The surface this nanobody covers on its target, a bacterial DUF2203 domain-containing protein, combines helices with neighbouring strands and loops. Hydrophobic side chains lie there among charged and polar ones.

Target sequence: MPRLSKRTFSYDEAISLFPHVRDLTRAAVQQIETLVHTLESRGELETRRQELEEAQERIFRAWAQRVQALGAEVKGPWLVDWDSGDGYYCWRFPEEALAFFHSYEDGFAGRLPIN

Starting nanobody: QVQLVESGGGPVEAGGSLRLSCAASGRFLGGLIIAWFRQAPGKEREFLSVLNTKDGSTSIADSVKGRFTMSRDPAKITVYLQMNGLKPEDTAVYYCAAILYFDPKLTTKAKDFHDWGQGTQVTVSS

Structure prediction before any mutation:
């Protein structure tokens, strides 16, 4: 599914969207944790691994669609980037705040604190 | 997110062999793309090999093809780098890196990897 339109964000714009993205992400993570705990408590984690993986993929893709509808980019579970025009404001669950930035060239591994 | 721990580094004589291990842990059960990189003093990180843990596909850098082999333990999220015919120029810190994914293509670029291990030193004496 294509993203709506390419969008750039000021830091303030990204910050204003961040709580909603964080809440969407917490919900998706909780859905997956519930599935894992249920199978684990039944001793079925290994025998139903394919079913679990398919469910995790569905939860991830639904989450990704919601985040992308807000104009942010999904770089994997649970990594969200806001394109600034100069690089990305960068957040990965379970970080409490939107507090990192990286250039297009440096990527997630080269991100630095904002301040 | 994925925690990665490398082991198996150390001193070795030229011509010798080492096997590095990368143990991945975490509760997320999606597929992993796991790669080995190395960084020699004063140089940029160099891609060595990458493996998709879901379908077993791999890619290996031309510079080490024929000497290095990547494999995995199918019972665990553990991958190995078997290094044969070691040379002094193989001296570096070796890193394991990972991406969690649902259907990504293999990548050889360090910037695409989200989680990194602490590294393990390999020192090849002449």
């Amino acid at each position: 599914m294509p993203r709506l339109s390419k969008r750039t964000f000021s830091y303030d714009e990204a910050i204003s969207l961040f709580p909603h993205v964080r809440d969407l992400t917490r919900a998706a993570v909780q859905q997956i944790e519930t599935l894992v705990h249920t199978l684990e408590s039944r001793g079925e984690l290994e025998t139903r691994r394919q079913e679990l993986e398919e469910a995790q993929e569905r939860i991830f893709r639904a989450w990704a669609q919601r985040v992308q509808a807000l104009g942010a980019e999904v770089k994997g579970p649970w990594l969200v980037d806001w394109d600034s025009g100069d690089g990305y404001y960068c957040w990965r669950f379970p970080e409490e705040a939107l507090a990192f930035f990286h250039s297009y060239e440096d990527g997630f591994a080269g991100r630095l604190p904002i301040n | 997110q994925v925690q990665l721990v490398e082991s198996g580094g150390g001193p070795v004589e030229a011509g010798g062999s080492l096997r590095l291990s990368c143990a991945a842990s975490g509760r997320f059960l999606g597929g992993l793309i796991i790669a080995w990189f190395r960084q020699a003093p004063g140089k940029e990180r160099e891609f060595l090999s990458v493996l998709n843990t879901k379908d077993g596909s791999t890619s290996i850098a031309d510079s080490v093809k024929g000497r290095f082999t990547m494999s995995r333990d199918p019972a665990k999220i553990t991958v190995y780098l078997q290094m044969n015919g070691l040379k002094p120029e193989d001296t570096a810190v070796y890193y394991c890196a990972a991406i969690l994914y649902f259907d990504p293509k293999l990548t050889t670029k360090a910037k695409d990897f989200h989680d990194w291990g602490q590294g393990t030193q390999v020192t090849v004496s002449s």

All structures and binding outcomes here come from computational prediction, and none has been measured. Numbering runs sequentially along each chain, without an antibody scheme.

At the start, the binder's CDR1 loop sets Phe28 against target Ile32 and Pro77. In its CDR3 loop, Phe102 lies on target Gln56, Glu57 and Phe60, His114 meets target Lys75, Leu79 and Phe108, and Asp115 forms a salt bridge with target Arg92. Each mutant is made from, and compared with, the best design so far, called the parent.

## Mutant 1: G31F

Suppose G31F is introduced in CDR1. Is binding predicted to drop?

Prediction: No, it is predicted to rise.

Binder Gly31 has no stable contact, whereas phenylalanine rests on target Glu53, Gln56 and Glu57. Binder Arg27 also gains target Val36, while binder Leu29 leaves target Leu52. The benefit could come from the added surface or from replacing a flexible glycine. G31F is carried forward.

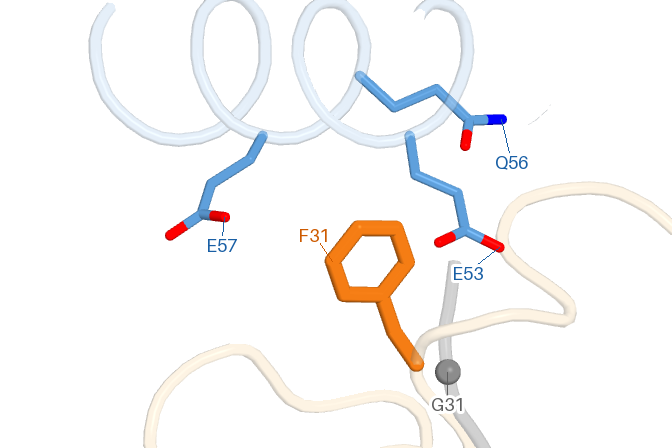
G31F beside target Glu53, Gln56 and Glu57, with the old side chain in gray, the new one in orange and target residues in blue. The close-ups each come from a single predicted structure, whose polar contacts are dashed; only those that persist from model to model count as bonds in the text.

## Mutant 2: L100I

Is L100I, in CDR3, predicted to improve on the parent?

Prediction: Yes, it is an improvement.

Both side chains sit against target Pro77, and binder Phe31 loses target Gln56, so the contacts do not explain the gain. Isoleucine branches closer to the backbone and may fit the proline ring better or steady the loop. L100I joins the parent.

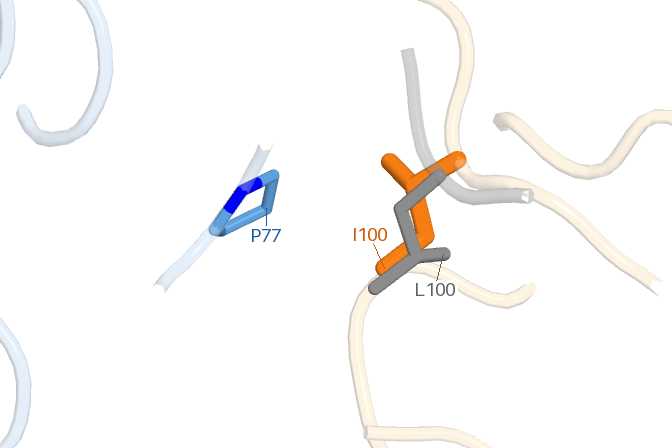
L100I next to target Pro77.

## Mutant 3: G30L

After G30L in CDR1, is the binder expected to hold the target more or less tightly?

Prediction: Far less tightly, it seems.

Binder Gly30 only grazes target Glu53. Leucine reaches both Glu53 and Gln56 on the target, but its binder neighbours Arg27, Phe28 and Phe31 lose target Val36, Trp78 and Glu53, respectively. A side chain here may unsettle the surrounding loop. The edit is dropped.

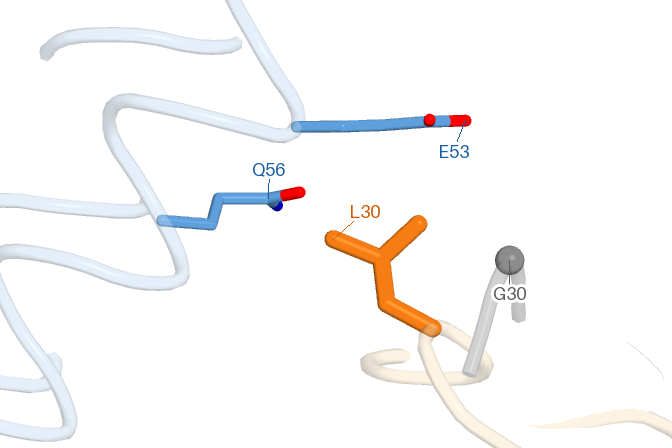
G30L with target Glu53 and Gln56.

## Mutant 4: F28E

Should we expect F28E in CDR1 to leave binding intact, or change it?

Prediction: Leave it about intact.

In the parent, binder Phe28 nestles among target Ile32, Gln56, Pro77 and Trp78. Glutamate finds no lasting contact on this largely hydrophobic patch. The binder shifts, however, and its Leu29 takes over target Ile32, Gln56 and Pro77, which probably compensates. The parent keeps Phe28.

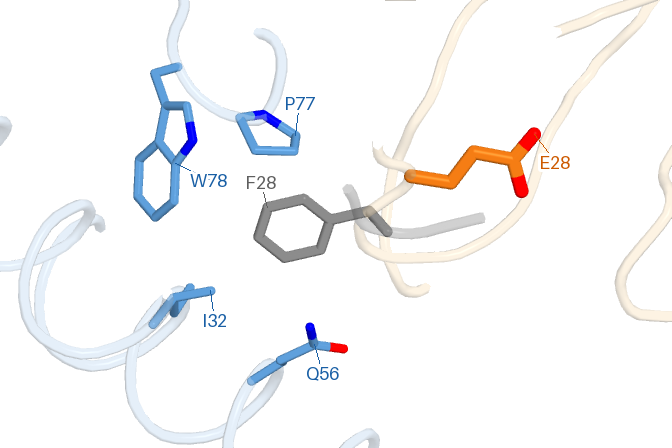
F28E with target Ile32, Gln56, Pro77 and Trp78.

## Mutant 5: F102I

Does the CDR3 edit F102I improve predicted binding over the parent?

Prediction: No, it is on par.

Isoleucine keeps the phenylalanine's contacts with target Glu57 and Phe60 but gives up target Pro77, while binder Phe28 picks up target Phe60. A smaller hydrophobic side chain seems sufficient here. The parent is unchanged.

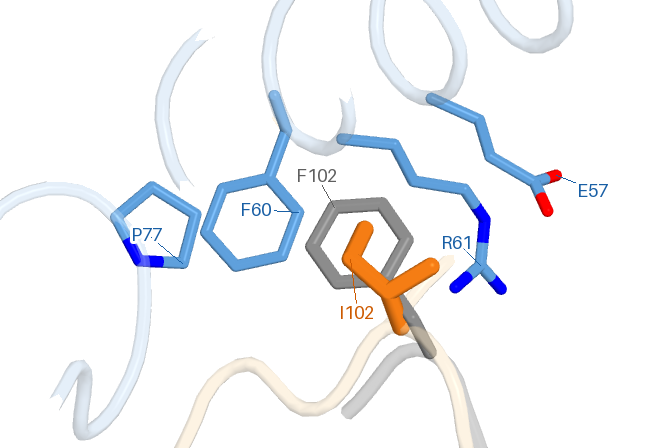
F102I with target Glu57, Phe60, Arg61 and Pro77.

## Mutant 6: I100Y

Assume I100Y is made in CDR3. Is binding predicted to fall?

Prediction: Yes, and sharply.

Tyrosine still touches target Pro77, but binder Asp103 loses its salt bridge to target Arg61, and binder Phe31 and Phe102 lose target Glu53 and Glu57, respectively. New contacts elsewhere apparently cannot make up for this. The large, polar-tipped ring may be too much for a space that accommodates leucine or isoleucine. The parent keeps Ile100.

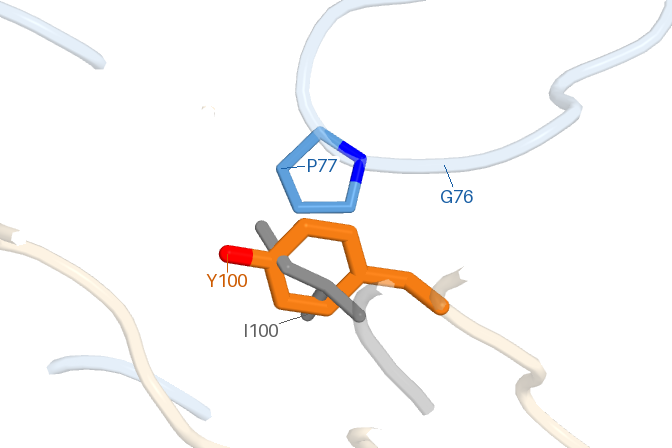
I100Y beside target Gly76 and Pro77.

## Mutant 7: H114M

Would H114M, in CDR3, be predicted to outdo the parent?

Prediction: No, it is a step backward.

Like histidine, methionine contacts target Leu79 and Phe108, but it trades target Lys75 for Arg92. A compact, polar ring may suit this mix of charged and hydrophobic residues better than a flexible, nonpolar chain. Binder His114 stays.

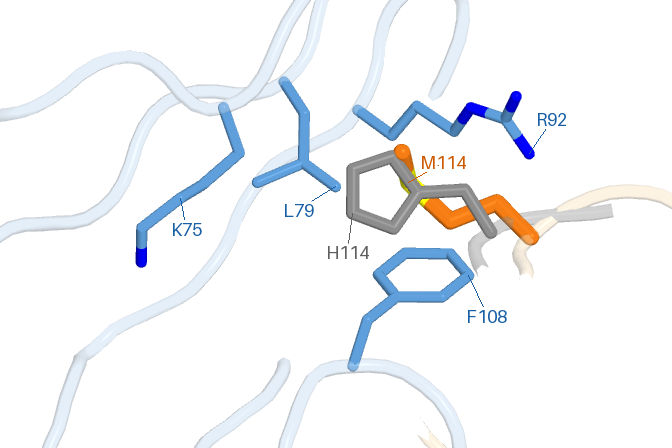
H114M among target Lys75, Leu79, Arg92 and Phe108.

## Mutant 8: F31G

After F31G in CDR1, is modelled binding stronger or weaker?

Prediction: Weaker, it seems.

Restoring glycine removes this position's contact with target Glu53. Binder Arg27, Phe28 and Phe102 also let go of target Val36, Trp78 and Pro77, respectively. Such scattered losses suggest that binder position 31 helps organize the interface around it. The reversal is discarded.

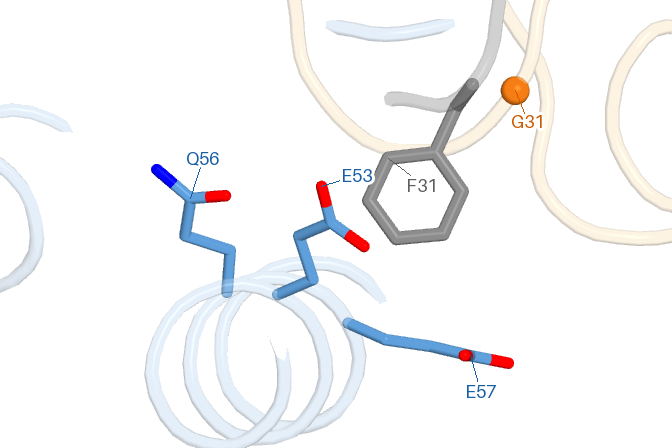
F31G with target Glu53, Gln56 and Glu57.

## Mutant 9: F31I

Should F31I be expected to preserve binding or alter it?

Prediction: Roughly preserve it.

Isoleucine gives up the ring's contact with target Glu53 and finds no stable replacement. The binder repositions, with its Leu29 settling on target Ile32, Gln56 and Pro77 as its Arg27 loses a salt bridge to target Glu33. The ring's own contact therefore looks dispensable. The parent keeps Phe31.

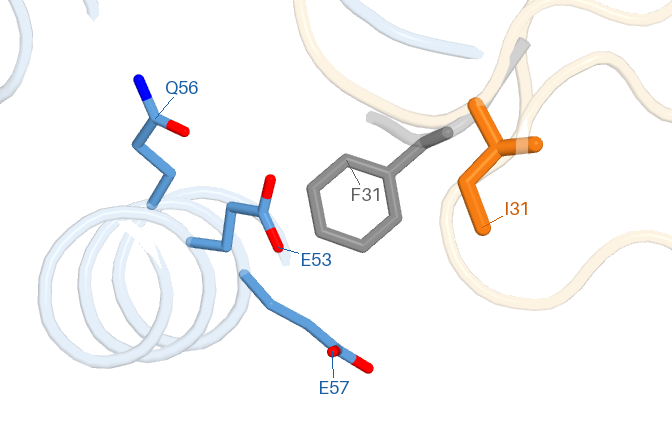
F31I with target Glu53, Gln56 and Glu57.

## Mutant 10: F31N

Is F31N a predicted improvement over the parent?

Prediction: No, the two are about equal.

Asparagine also fails to hold target Glu53. Binder Leu29 again takes up target Ile32, Gln56 and Pro77, while binder Phe28 leaves the first two. Even a small polar side chain serves, so hydrophobicity seems unnecessary at this position. The edit is not kept.

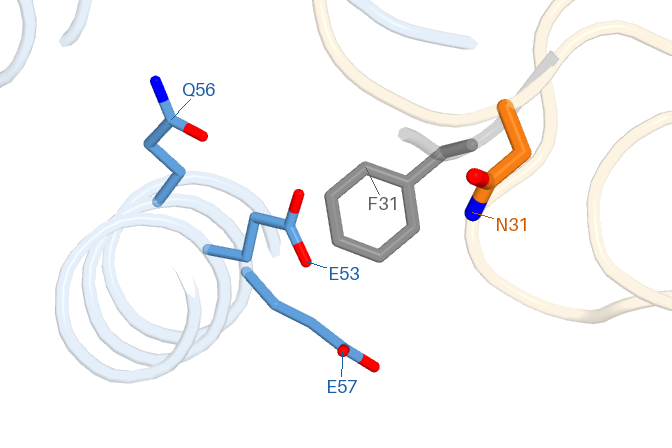
F31N with target Glu53, Gln56 and Glu57.

## Mutant 11: F31H

Suppose F31H is introduced. Is binding predicted to drop?

Prediction: No, it is predicted to stay level.

Histidine loses the contact with target Glu53, the binder shifts, and its Leu29 once more covers target Ile32, Gln56 and Pro77. Of the residues tried at binder position 31, only glycine falls behind, which suggests that limiting backbone flexibility matters more than a particular contact. The parent stands.

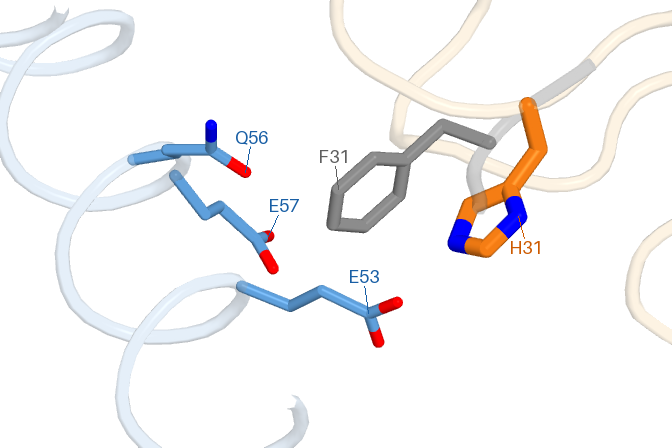
F31H with target Glu53, Gln56 and Glu57.

## Mutant 12: G30A

Is G30A, in CDR1, predicted to bind better than the parent?

Prediction: No, it is a large step backward.

Alanine presses on target Glu53, which glycine only brushes. Binder Arg27 gains a salt bridge to target Glu40, but binder Phe31 loses target Glu53 and binder Phe102 loses target Glu57 and Pro77. When one methyl group costs this much, the loop may need a backbone shape that glycine adopts most easily. Binder Gly30 stays.

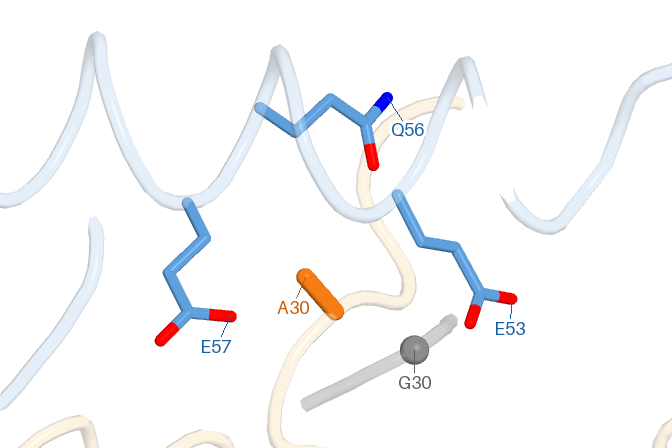
G30A with target Glu53, Gln56 and Glu57, the old binder superimposed on the new pose.

## Mutant 13: G30F

After G30F, is the predicted grip on the target tighter or looser?

Prediction: Looser, it seems.

Phenylalanine turns glycine's glancing touch on target Glu53 into a full contact and nothing is lost elsewhere, so the contacts leave the decline unexplained. It costs less than alanine, which points toward backbone geometry rather than simple bulk. The edit is dropped.

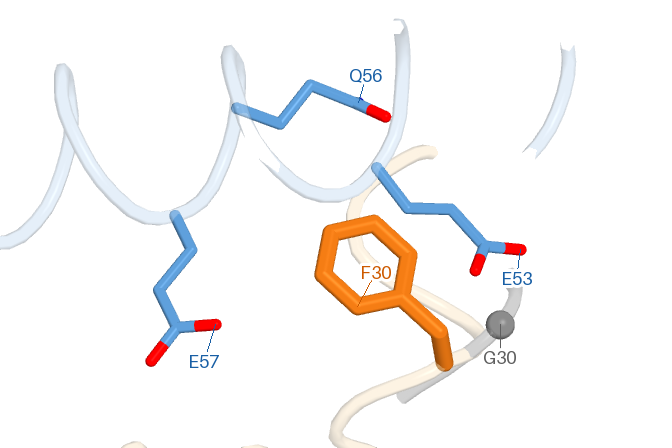
G30F with target Glu53, Gln56 and Glu57.

## Mutant 14: F28K

Should we expect F28K in CDR1 to change binding, or leave it intact?

Prediction: Leave it essentially intact.

Lysine abandons the phenylalanine's contacts with target Ile32, Gln56, Pro77 and Trp78. The binder moves, and its Leu29 recovers all but Trp78. Either charge is thus tolerated, probably because the neighbouring leucine can cover the hydrophobic patch. The parent keeps Phe28.

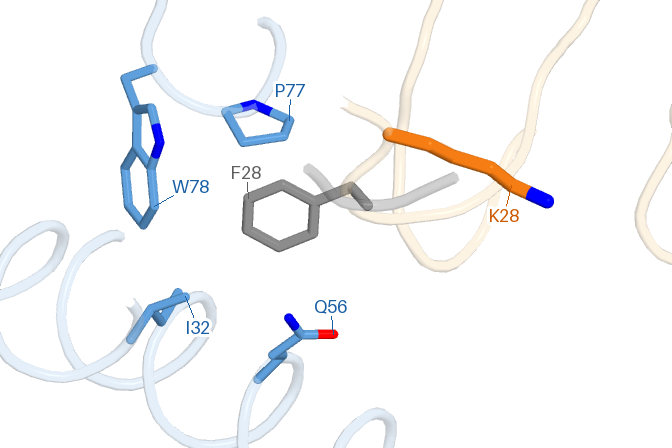
F28K with target Ile32, Gln56, Pro77 and Trp78.

## Mutant 15: Y101Q

Does Y101Q, in CDR3, improve on the parent's predicted binding?

Prediction: Yes, it does.

Neither tyrosine nor glutamine stays in contact with the target here, but binder His114 gains a backbone hydrogen bond to target Arg92. The effect is probably indirect, with the smaller side chain letting CDR3 settle differently. Y101Q is carried forward.

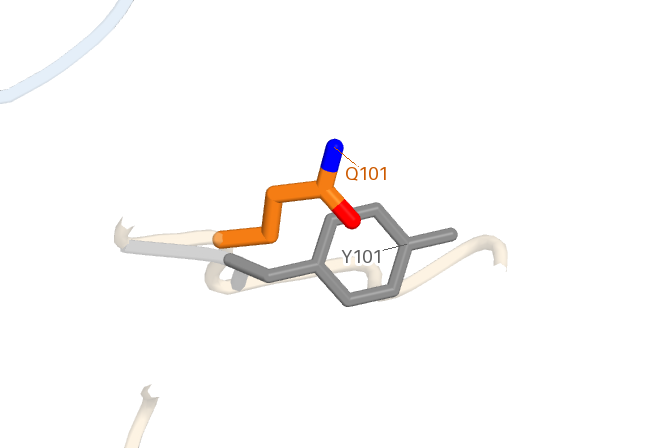
Y101Q, with no target residue near enough to be drawn.

## Mutant 16: G30L

Assume G30L is made in the parent that now carries Y101Q. Is binding predicted to drop?

Prediction: Yes, it is predicted to drop.

Where glycine skims target Glu53, leucine lies against target Glu53, Gln56 and Glu57. Yet binder His114 loses its backbone hydrogen bond to target Arg92. As before, the extra contact may come at the expense of the loop's shape and the binder's seating. The edit is discarded.

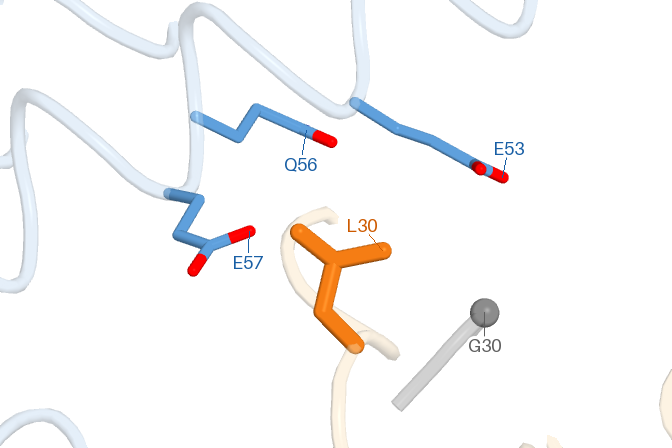
G30L with target Glu53, Gln56 and Glu57.

## What the target wants

The best design carries G31F, L100I and Y101Q. It is predicted to bind far better than the starting nanobody, and its interface is modelled with confidence.

Final sequence: QVQLVESGGGPVEAGGSLRLSCAASGRFLGFLIIAWFRQAPGKEREFLSVLNTKDGSTSIADSVKGRFTMSRDPAKITVYLQMNGLKPEDTAVYYCAAIIQFDPKLTTKAKDFHDWGQGTQVTVSS

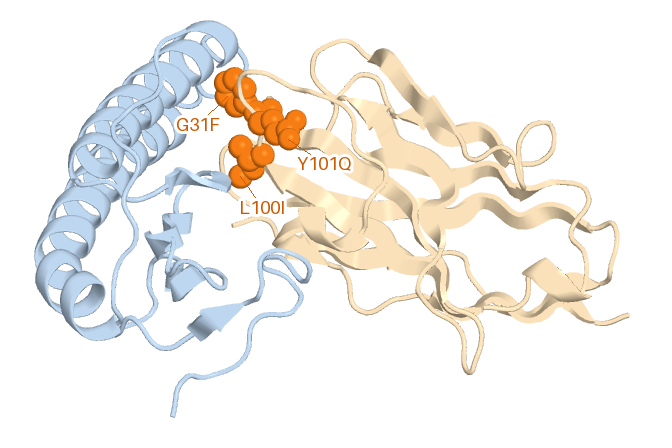
The whole final complex, with the target in pale blue, the binder in pale orange and side chains that differ from the start as orange spheres.

In the binder's CDR1, the predictions favor hydrophobic cover for target Ile32 and Pro77, supplied by binder Phe28 or, in its place, Leu29. They favor glycine at binder position 30 and a side chain at 31, where phenylalanine, isoleucine, asparagine and histidine do about equally well.

In the binder's CDR3, they favor isoleucine at 100 against target Pro77, glutamine over tyrosine at 101, and histidine over methionine at 114 beside target Lys75, Leu79 and Phe108. Either phenylalanine or isoleucine serves at binder position 102, against target Glu57 and Phe60. Salt bridges from binder Arg27, Asp103 and Asp115 to target Glu33, Arg61 and Arg92, respectively, also support the modelled interface, though no mutant tests them directly.

The predictions argue against alanine, leucine or phenylalanine at binder position 30, glycine at 31, tyrosine at 100 and methionine at 114. They also suggest judging an edit by the whole interface, since a side chain can touch more of the target while predicted binding falls.